Mutating a minibinder against an archaeal thiamine diphosphokinase

A tryptophan on one helix is the bulkiest residue of the site considered here, a stretch of helix, strand and loop on an archaeal thiamine diphosphokinase. The binder is a 66-residue miniprotein. Every structure and binding effect described below is computed, and none is measured.

Target sequence: MAGHVLVLAAGQLPLDGVPVSVVNEATVVLGCDGGWRHAAELGLEVSVILGDMDSAGDAPSDLPRIELGDQNATDLSKVLTWCALHHPGKPVHVVGLDGGRLDHRLATPAALIEAKSDAVFHLGGGDLRWISPGALVEVDAQAGMVIGLHPYGEVALARLEGVEWPLKDANLTTGTRGVHNVATGPTVRIEVDSGDLILSRSSVHFA

Starting binder: ERRVLPLRLVEDPDDTGYWVFQDPFGFRLRLEAEEGEPSEDDAQRRISAAFAAMGQRAVFLRRRRR

This is the structural model for those sequences.
Amino acid sequence: MAGHVLVLAAGQLPLDGVPVSVVNEATVVLGCDGGWRHAAELGLEVSVILGDMDSAGDAPSDLPRIELGDQNATDLSKVLTWCALHHPGKPVHVVGLDGGRLDHRLATPAALIEAKSDAVFHLGGGDLRWISPGALVEVDAQAGMVIGLHPYGEVALARLEGVEWPLKDANLTTGTRGVHNVATGPTVRIEVDSGDLILSRSSVHFA
Amino acid sequence: ERRVLPLRLVEDPDDTGYWVFQDPFGFRLRLEAEEGEPSEDDAQRRISAAFAAMGQRAVFLRRRRR
Repeated sequence: MAGHVLVLAAGQLPLDGVPVSVVNEATVVLGCDGGWRHAAELGLEVSVILGDMDSAGDAPSDLPRIELGDQNATDLSKVLTWCALHHPGKPVHVVGLDGGRLDHRLATPAALIEAKSDAVFHLGGGDLRWISPGALVEVDAQAGMVIGLHPYGEVALARLEGVEWPLKDANLTTGTRGVHNVATGPTVRIEVDSGDLILSRSSVHFA
Repeated sequence: ERRVLPLRLVEDPDDTGYWVFQDPFGFRLRLEAEEGEPSEDDAQRRISAAFAAMGQRAVFLRRRRR
């Protein structure tokens, strides 16, 4: 039960570093495409590589490779699906999502939505997660931490607590109105009735 | 707990150099065969070790008839 799955994706590691607990508490380490290359820098060993043979490059020949299929929008969303099927109930964290092609960076949050995944994506400057409708989600925070809400389409009856500007049964739509909230203590609580909402936590506080 | 994952061999390394197994969710697992005389028992051991590192137990089913 303890620990989590850590996925090493093929982009860049966060410039401000991977959180220490994300590395140290990983009990299953997976490479996605060329992301296996990050393992040495992090002091980790990858168990399997997910993705097509060509995408993994010159990966060690003794590591099994798991093909993600011929018809996917991105390997990232299929990796999340694989994790949910093979490690149900185990938390999932992803690093290696920075830099690279602009279209991949813009599509990154959508992979959580497509997979309906409660994985946490660690990027430079913070992290992202999808808020599963109907669930009360508690997110660790600290006073002053910047919290963003990013609706993808229509989101019904959002409730947000533990922040400077709480929400009570708010209807949200795609746009920028949910950015720049601020946590007031160690826990932020978020619940939505329907729709797709991405929550961001910033690792930096803006004045 | 420890999850049992049934795998079925779907491709020998004869042409491509890879052992290919399929899981019950439709994902294919590929492992590069050793040079020389490829051994299915060795492939199964390597796959079992990788899955054990992830807290899973691979179980190898019979190959489909030719």

Each round mutates the best binder so far, called the parent sequence, and is compared with it. The starting binder has no reliable predicted placement on the target.

1. F27L/I47W comes out behind in the prediction. It trades an aromatic ring for leucine on the binder's third strand and adds a bulky tryptophan to its helix. Neither version docks convincingly, so contacts cannot explain the difference. Both mutations are dropped.

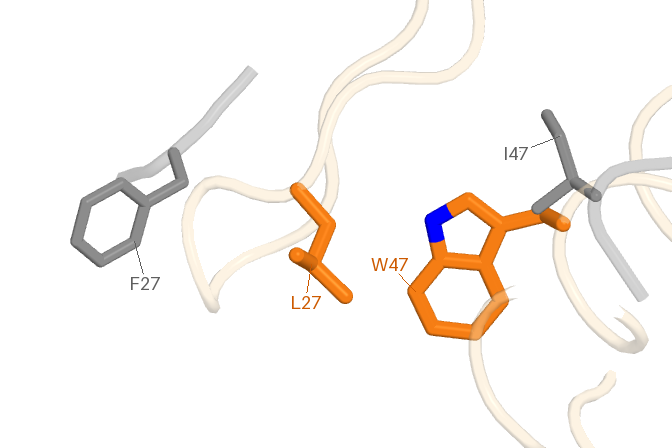
F27L/I47W with the old binder laid onto the new pose, old side chains in gray and new in orange; target residues, blue in these close-ups, are too distant to be drawn here. Each close-up shows one of several predicted models, with close polar atoms joined by dashes; the description keeps to bonds found in a majority of the models.

2. L31Y leaves predicted binding essentially unchanged. With either leucine or the larger tyrosine at this third-strand position, the binder finds no settled pose. The parent sequence keeps L31.

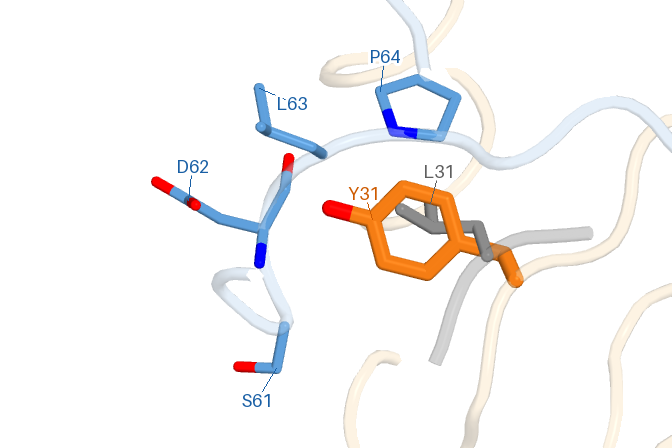
L31Y with target residues S61, D62, L63 and P64.

3. F27Y/R30Y comes out far ahead in the prediction, and the binder now has a defined pose. On its third strand, Y27 lies against target L68, W82, L85 and H86, a largely nonpolar patch suited to an aromatic ring. Binder Y30 rests on target M53 and E67, hydrogen-bonds to E67, and pairs backbone to backbone with target R65, as neighboring strands do in a sheet. The mutations arrive together, so neither can claim the gain alone. Both enter the parent sequence.

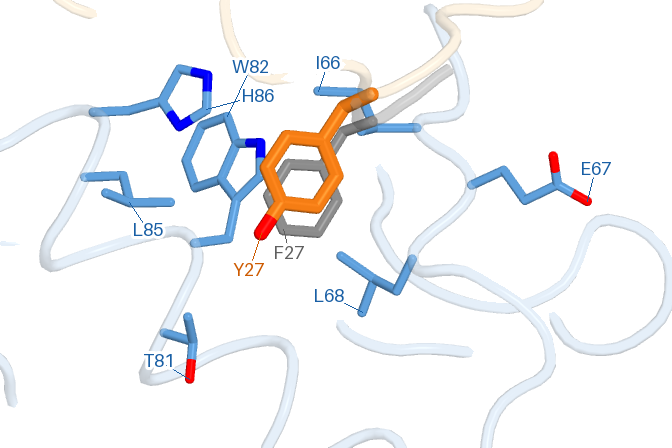
F27Y with target residues I66, E67, L68, T81, W82, L85 and H86.

4. With A50P, predicted binding is sharply reduced. A50, in the binder's helix, sits against target P64, and the proline variant has no dependable pose. Proline lacks the amide hydrogen that a helix uses for its backbone bonds, so it probably distorts this contact surface. A50 stays.

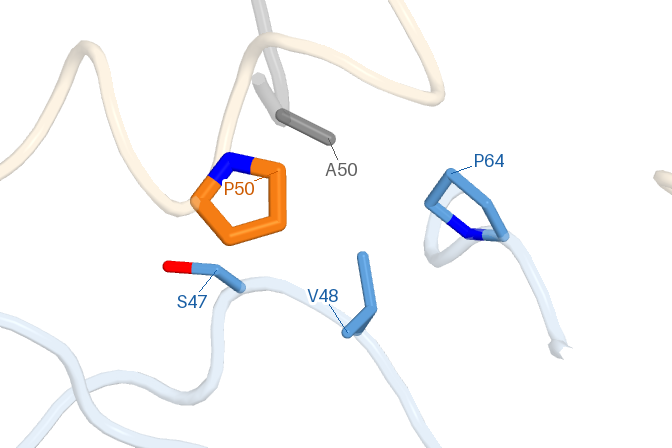
A50P laid onto the earlier design's pose, with target residues S47, V48 and P64.

5. E34R improves predicted binding. The glutamate in this binder loop makes no lasting contact with the target, whereas arginine forms a salt bridge with target D62. Reversing the charge near an acidic residue plausibly accounts for the gain, and R34 is carried forward.

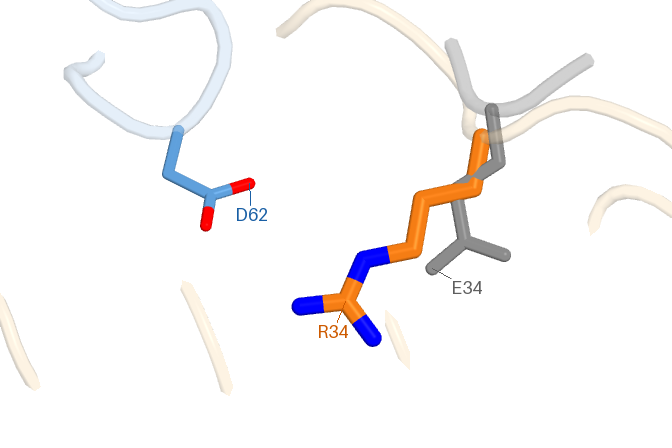
E34R with target residue D62.

6. D23E/E32S falls far behind in the prediction. Locally, little changes: binder residue 23, on the second strand, still hydrogen-bonds to target H86, and residue 32, on the third, still touches target S61. Elsewhere, binder R34 and R46 both lose their salt bridges to target D62, with R46 now merely resting against it, and binder M54 loses target L30. These losses suggest a shifted interface, though either mutation could be responsible. Neither is kept.

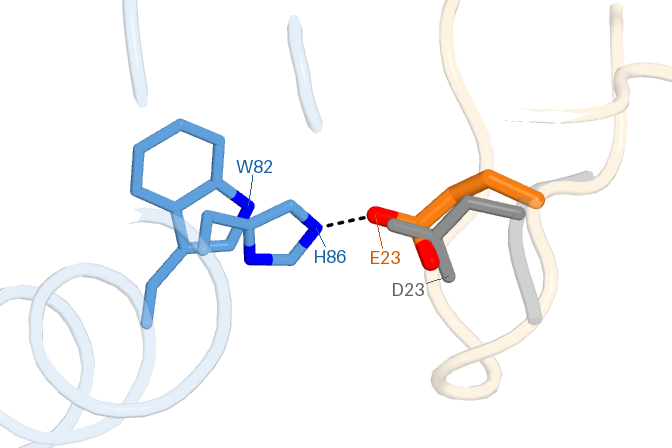
D23E with target residues W82 and H86.

7. M54L greatly reduces predicted binding. From the binder's helix, M54 reaches target V28, L30, S47, V48 and W82, while leucine retains only S47 and V48. Binder Q56 also loses touch with target H87. Both side chains are hydrophobic, so shape is the likely issue: long, flexible methionine can extend into a pocket that branched leucine cannot fill. The parent sequence keeps M54.

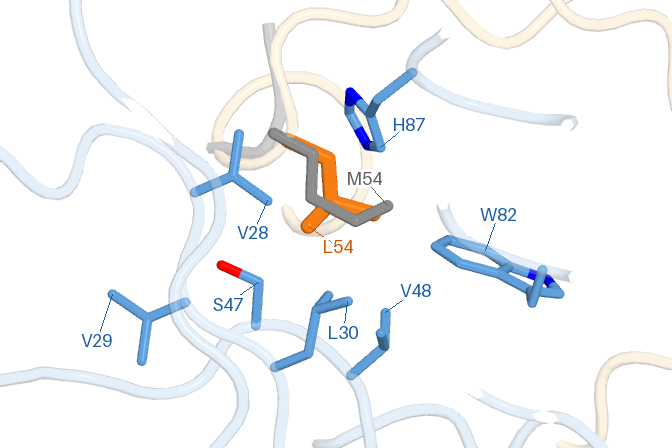
M54L with target residues V28, V29, L30, S47, V48, W82 and H87.

8. For Y27S/Y30F, the prediction is far behind the parent sequence, and the pose becomes uncertain. Serine removes the binder ring that covers target L68, W82, L85 and H86. Phenylalanine keeps a ring at binder position 30 but lacks the hydroxyl, the likely hydrogen-bond partner of target E67. Their separate costs are unknown, and both tyrosines stay.

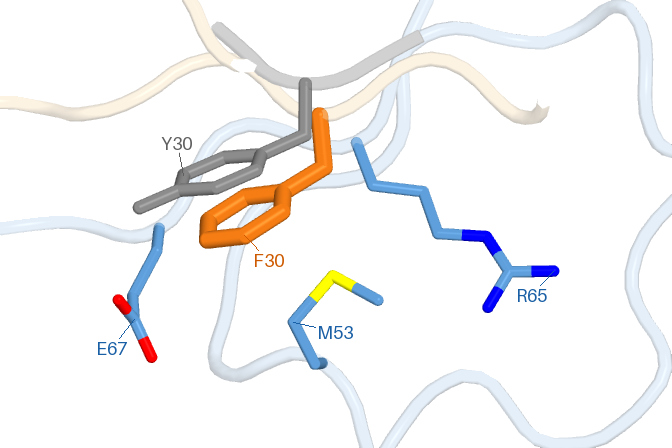
Y30F with target residues M53, R65 and E67.

9. Predicted binding is much reduced by D23Q/F25L, which leaves no trustworthy pose. In the parent sequence, binder D23 hydrogen-bonds to target H86, and F25, in the adjoining loop, leans on target L85 and H86. Removing a charge and an aromatic ring together may undo the binder's hold on this histidine. The pair is discarded.

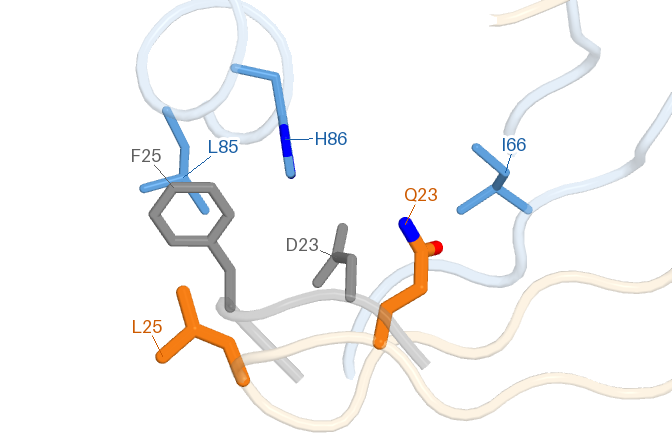
D23Q/F25L with target residues I66, L85 and H86.

10. L31A/A50G comes out a long way behind in the prediction, again without a settled pose. Binder L31 and A50 meet target P64 from strand and helix respectively. Shrinking both probably uncovers the proline ring, and glycine may also loosen the helix. The parent sequence is retained.

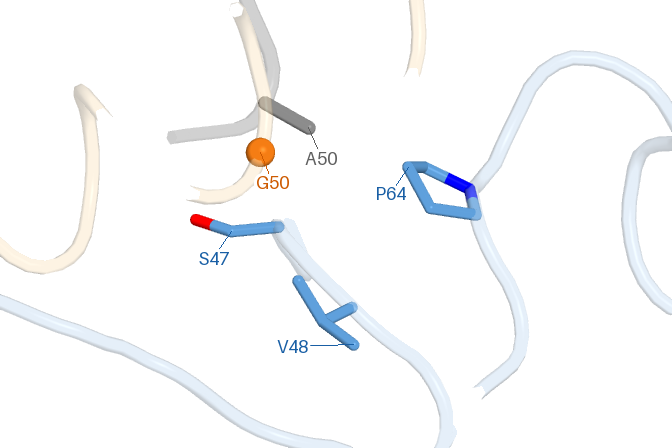
A50G with target residues S47, V48 and P64.

11. Y27H leaves predicted binding greatly reduced. The binder's new histidine still contacts target L68 and W82, but misses L85 and H86, which tyrosine reaches. This single mutation shows that position 27 matters in its own right, and suggests that a smaller, more polar ring covers the patch too poorly. Y27 remains.

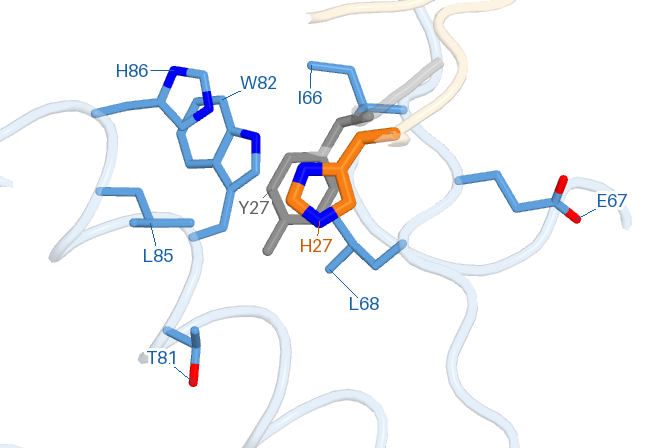
Y27H with target residues I66, E67, L68, T81, W82, L85 and H86.

12. Q56E comes out behind in the prediction. On the binder's fourth strand, Q56 hydrogen-bonds to the backbone of target H86 and lies against H87. Glutamate bonds to the H86 side chain instead and gives up H87, perhaps because it cannot donate a hydrogen bond to a backbone carbonyl. Binder Y27 also loses target H86, and binder M54 loses target L30. The mutation is dropped.

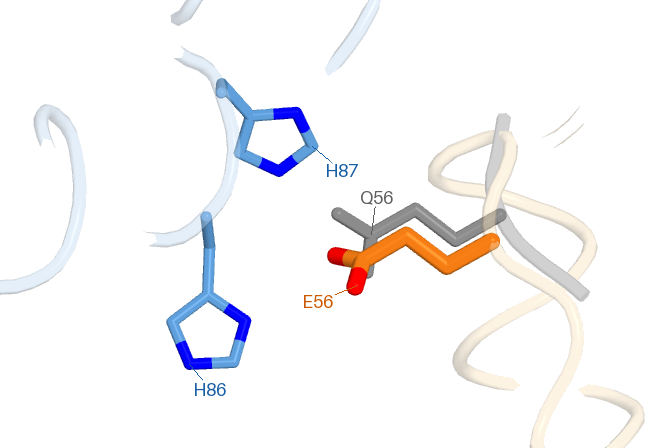
Q56E with target residues H86 and H87.

13. With L29I/Q56M, predicted binding is improved. On the binder's third strand, I29 keeps leucine's contact with target I66 but not with P64. Binder M56 exchanges glutamine's backbone hydrogen bond for packing against both target H86 and H87. A flexible nonpolar chain may suit these two histidines, although the gain cannot be assigned to either mutation alone. Both join the parent sequence.

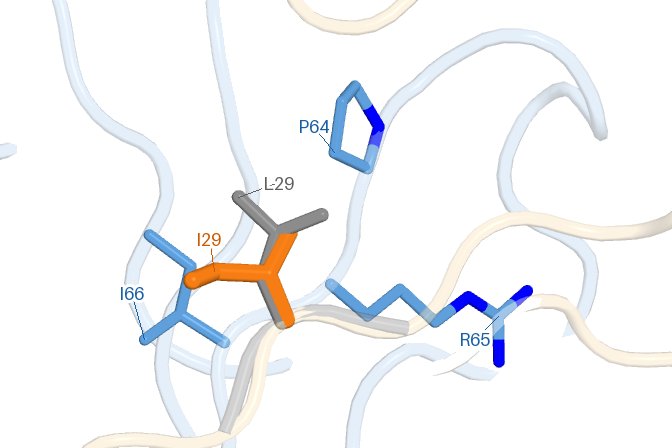
L29I with target residues P64, R65 and I66.

14. M54L/M56Y lands far behind in the prediction. Binder L54 again reaches only target S47 and V48. Binder Y56 touches target H86 and hydrogen-bonds to its backbone and side chain, but loses H87. Binder R3 also slips off target P88, and binder L5 and Y27 off H86. Since M54L is costly alone, this round says little about tyrosine itself. Both methionines stay.

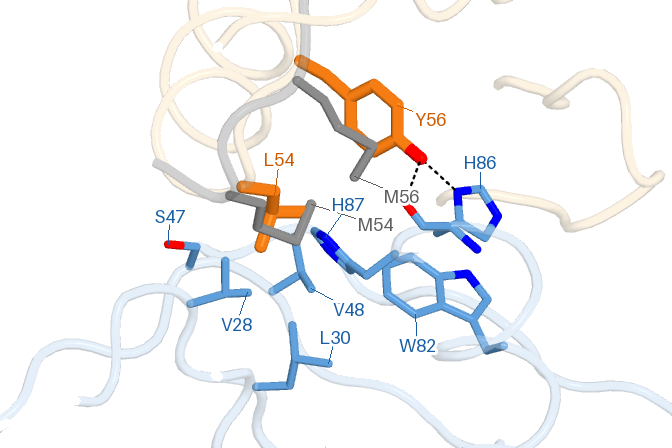
M54L/M56Y with target residues V28, L30, S47, V48, W82, H86 and H87.

15. Predicted binding is reduced with L5I/M56Y. On the binder's first strand, L5 sits against target H86, which isoleucine only grazes. Binder Y56 contacts H86 and bonds to its backbone, but again misses H87. Both mutations give up some packing, and the new hydrogen bond apparently does not compensate. Neither is kept.

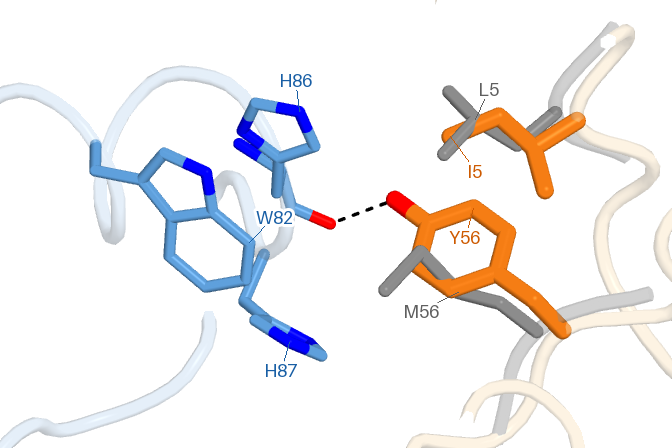
L5I/M56Y with target residues W82, H86 and H87.

The best design is the parent sequence from round 13, carrying F27Y/L29I/R30Y/E34R/Q56M. It comes out far ahead of the start in the prediction, with a confidently modelled interface.

Final binder: ERRVLPLRLVEDPDDTGYWVFQDPFGYRIYLEAREGEPSEDDAQRRISAAFAAMGMRAVFLRRRRR

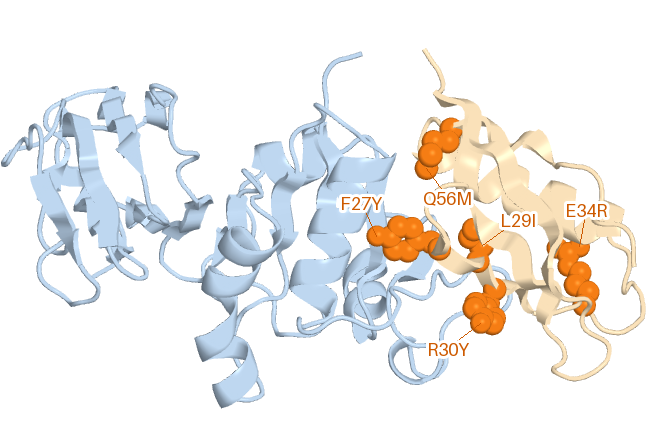
The whole final complex, with the target in pale blue, the binder in pale orange and side chains that differ from the start as orange spheres.

Against this target, the predictions favor broad nonpolar coverage around W82: tyrosine at binder position 27 over target L68, W82, L85 and H86, and methionine at 54 reaching target V28, L30 and W82. In the favored design, binder R3, L5, D23, F25 and M56 also surround target H86, with M56 extending to H87.

Along the target's loop, the favored binder pairs its backbone at R28 and Y30 with target E67 and R65, and lays the Y30 ring on target M53. It sets I29 against target I66, encloses target P64 with L31, I47 and A50, and offers positive charges at 34 and 46 to target D62.

The predictions disfavor smaller side chains at binder position 27, leucine at 54, proline at 50, glutamate at 56, and shrinking 31 and 50 together. Even conservative mutations deserve caution when they cost the salt bridges to target D62 or the packing on target H86 and H87.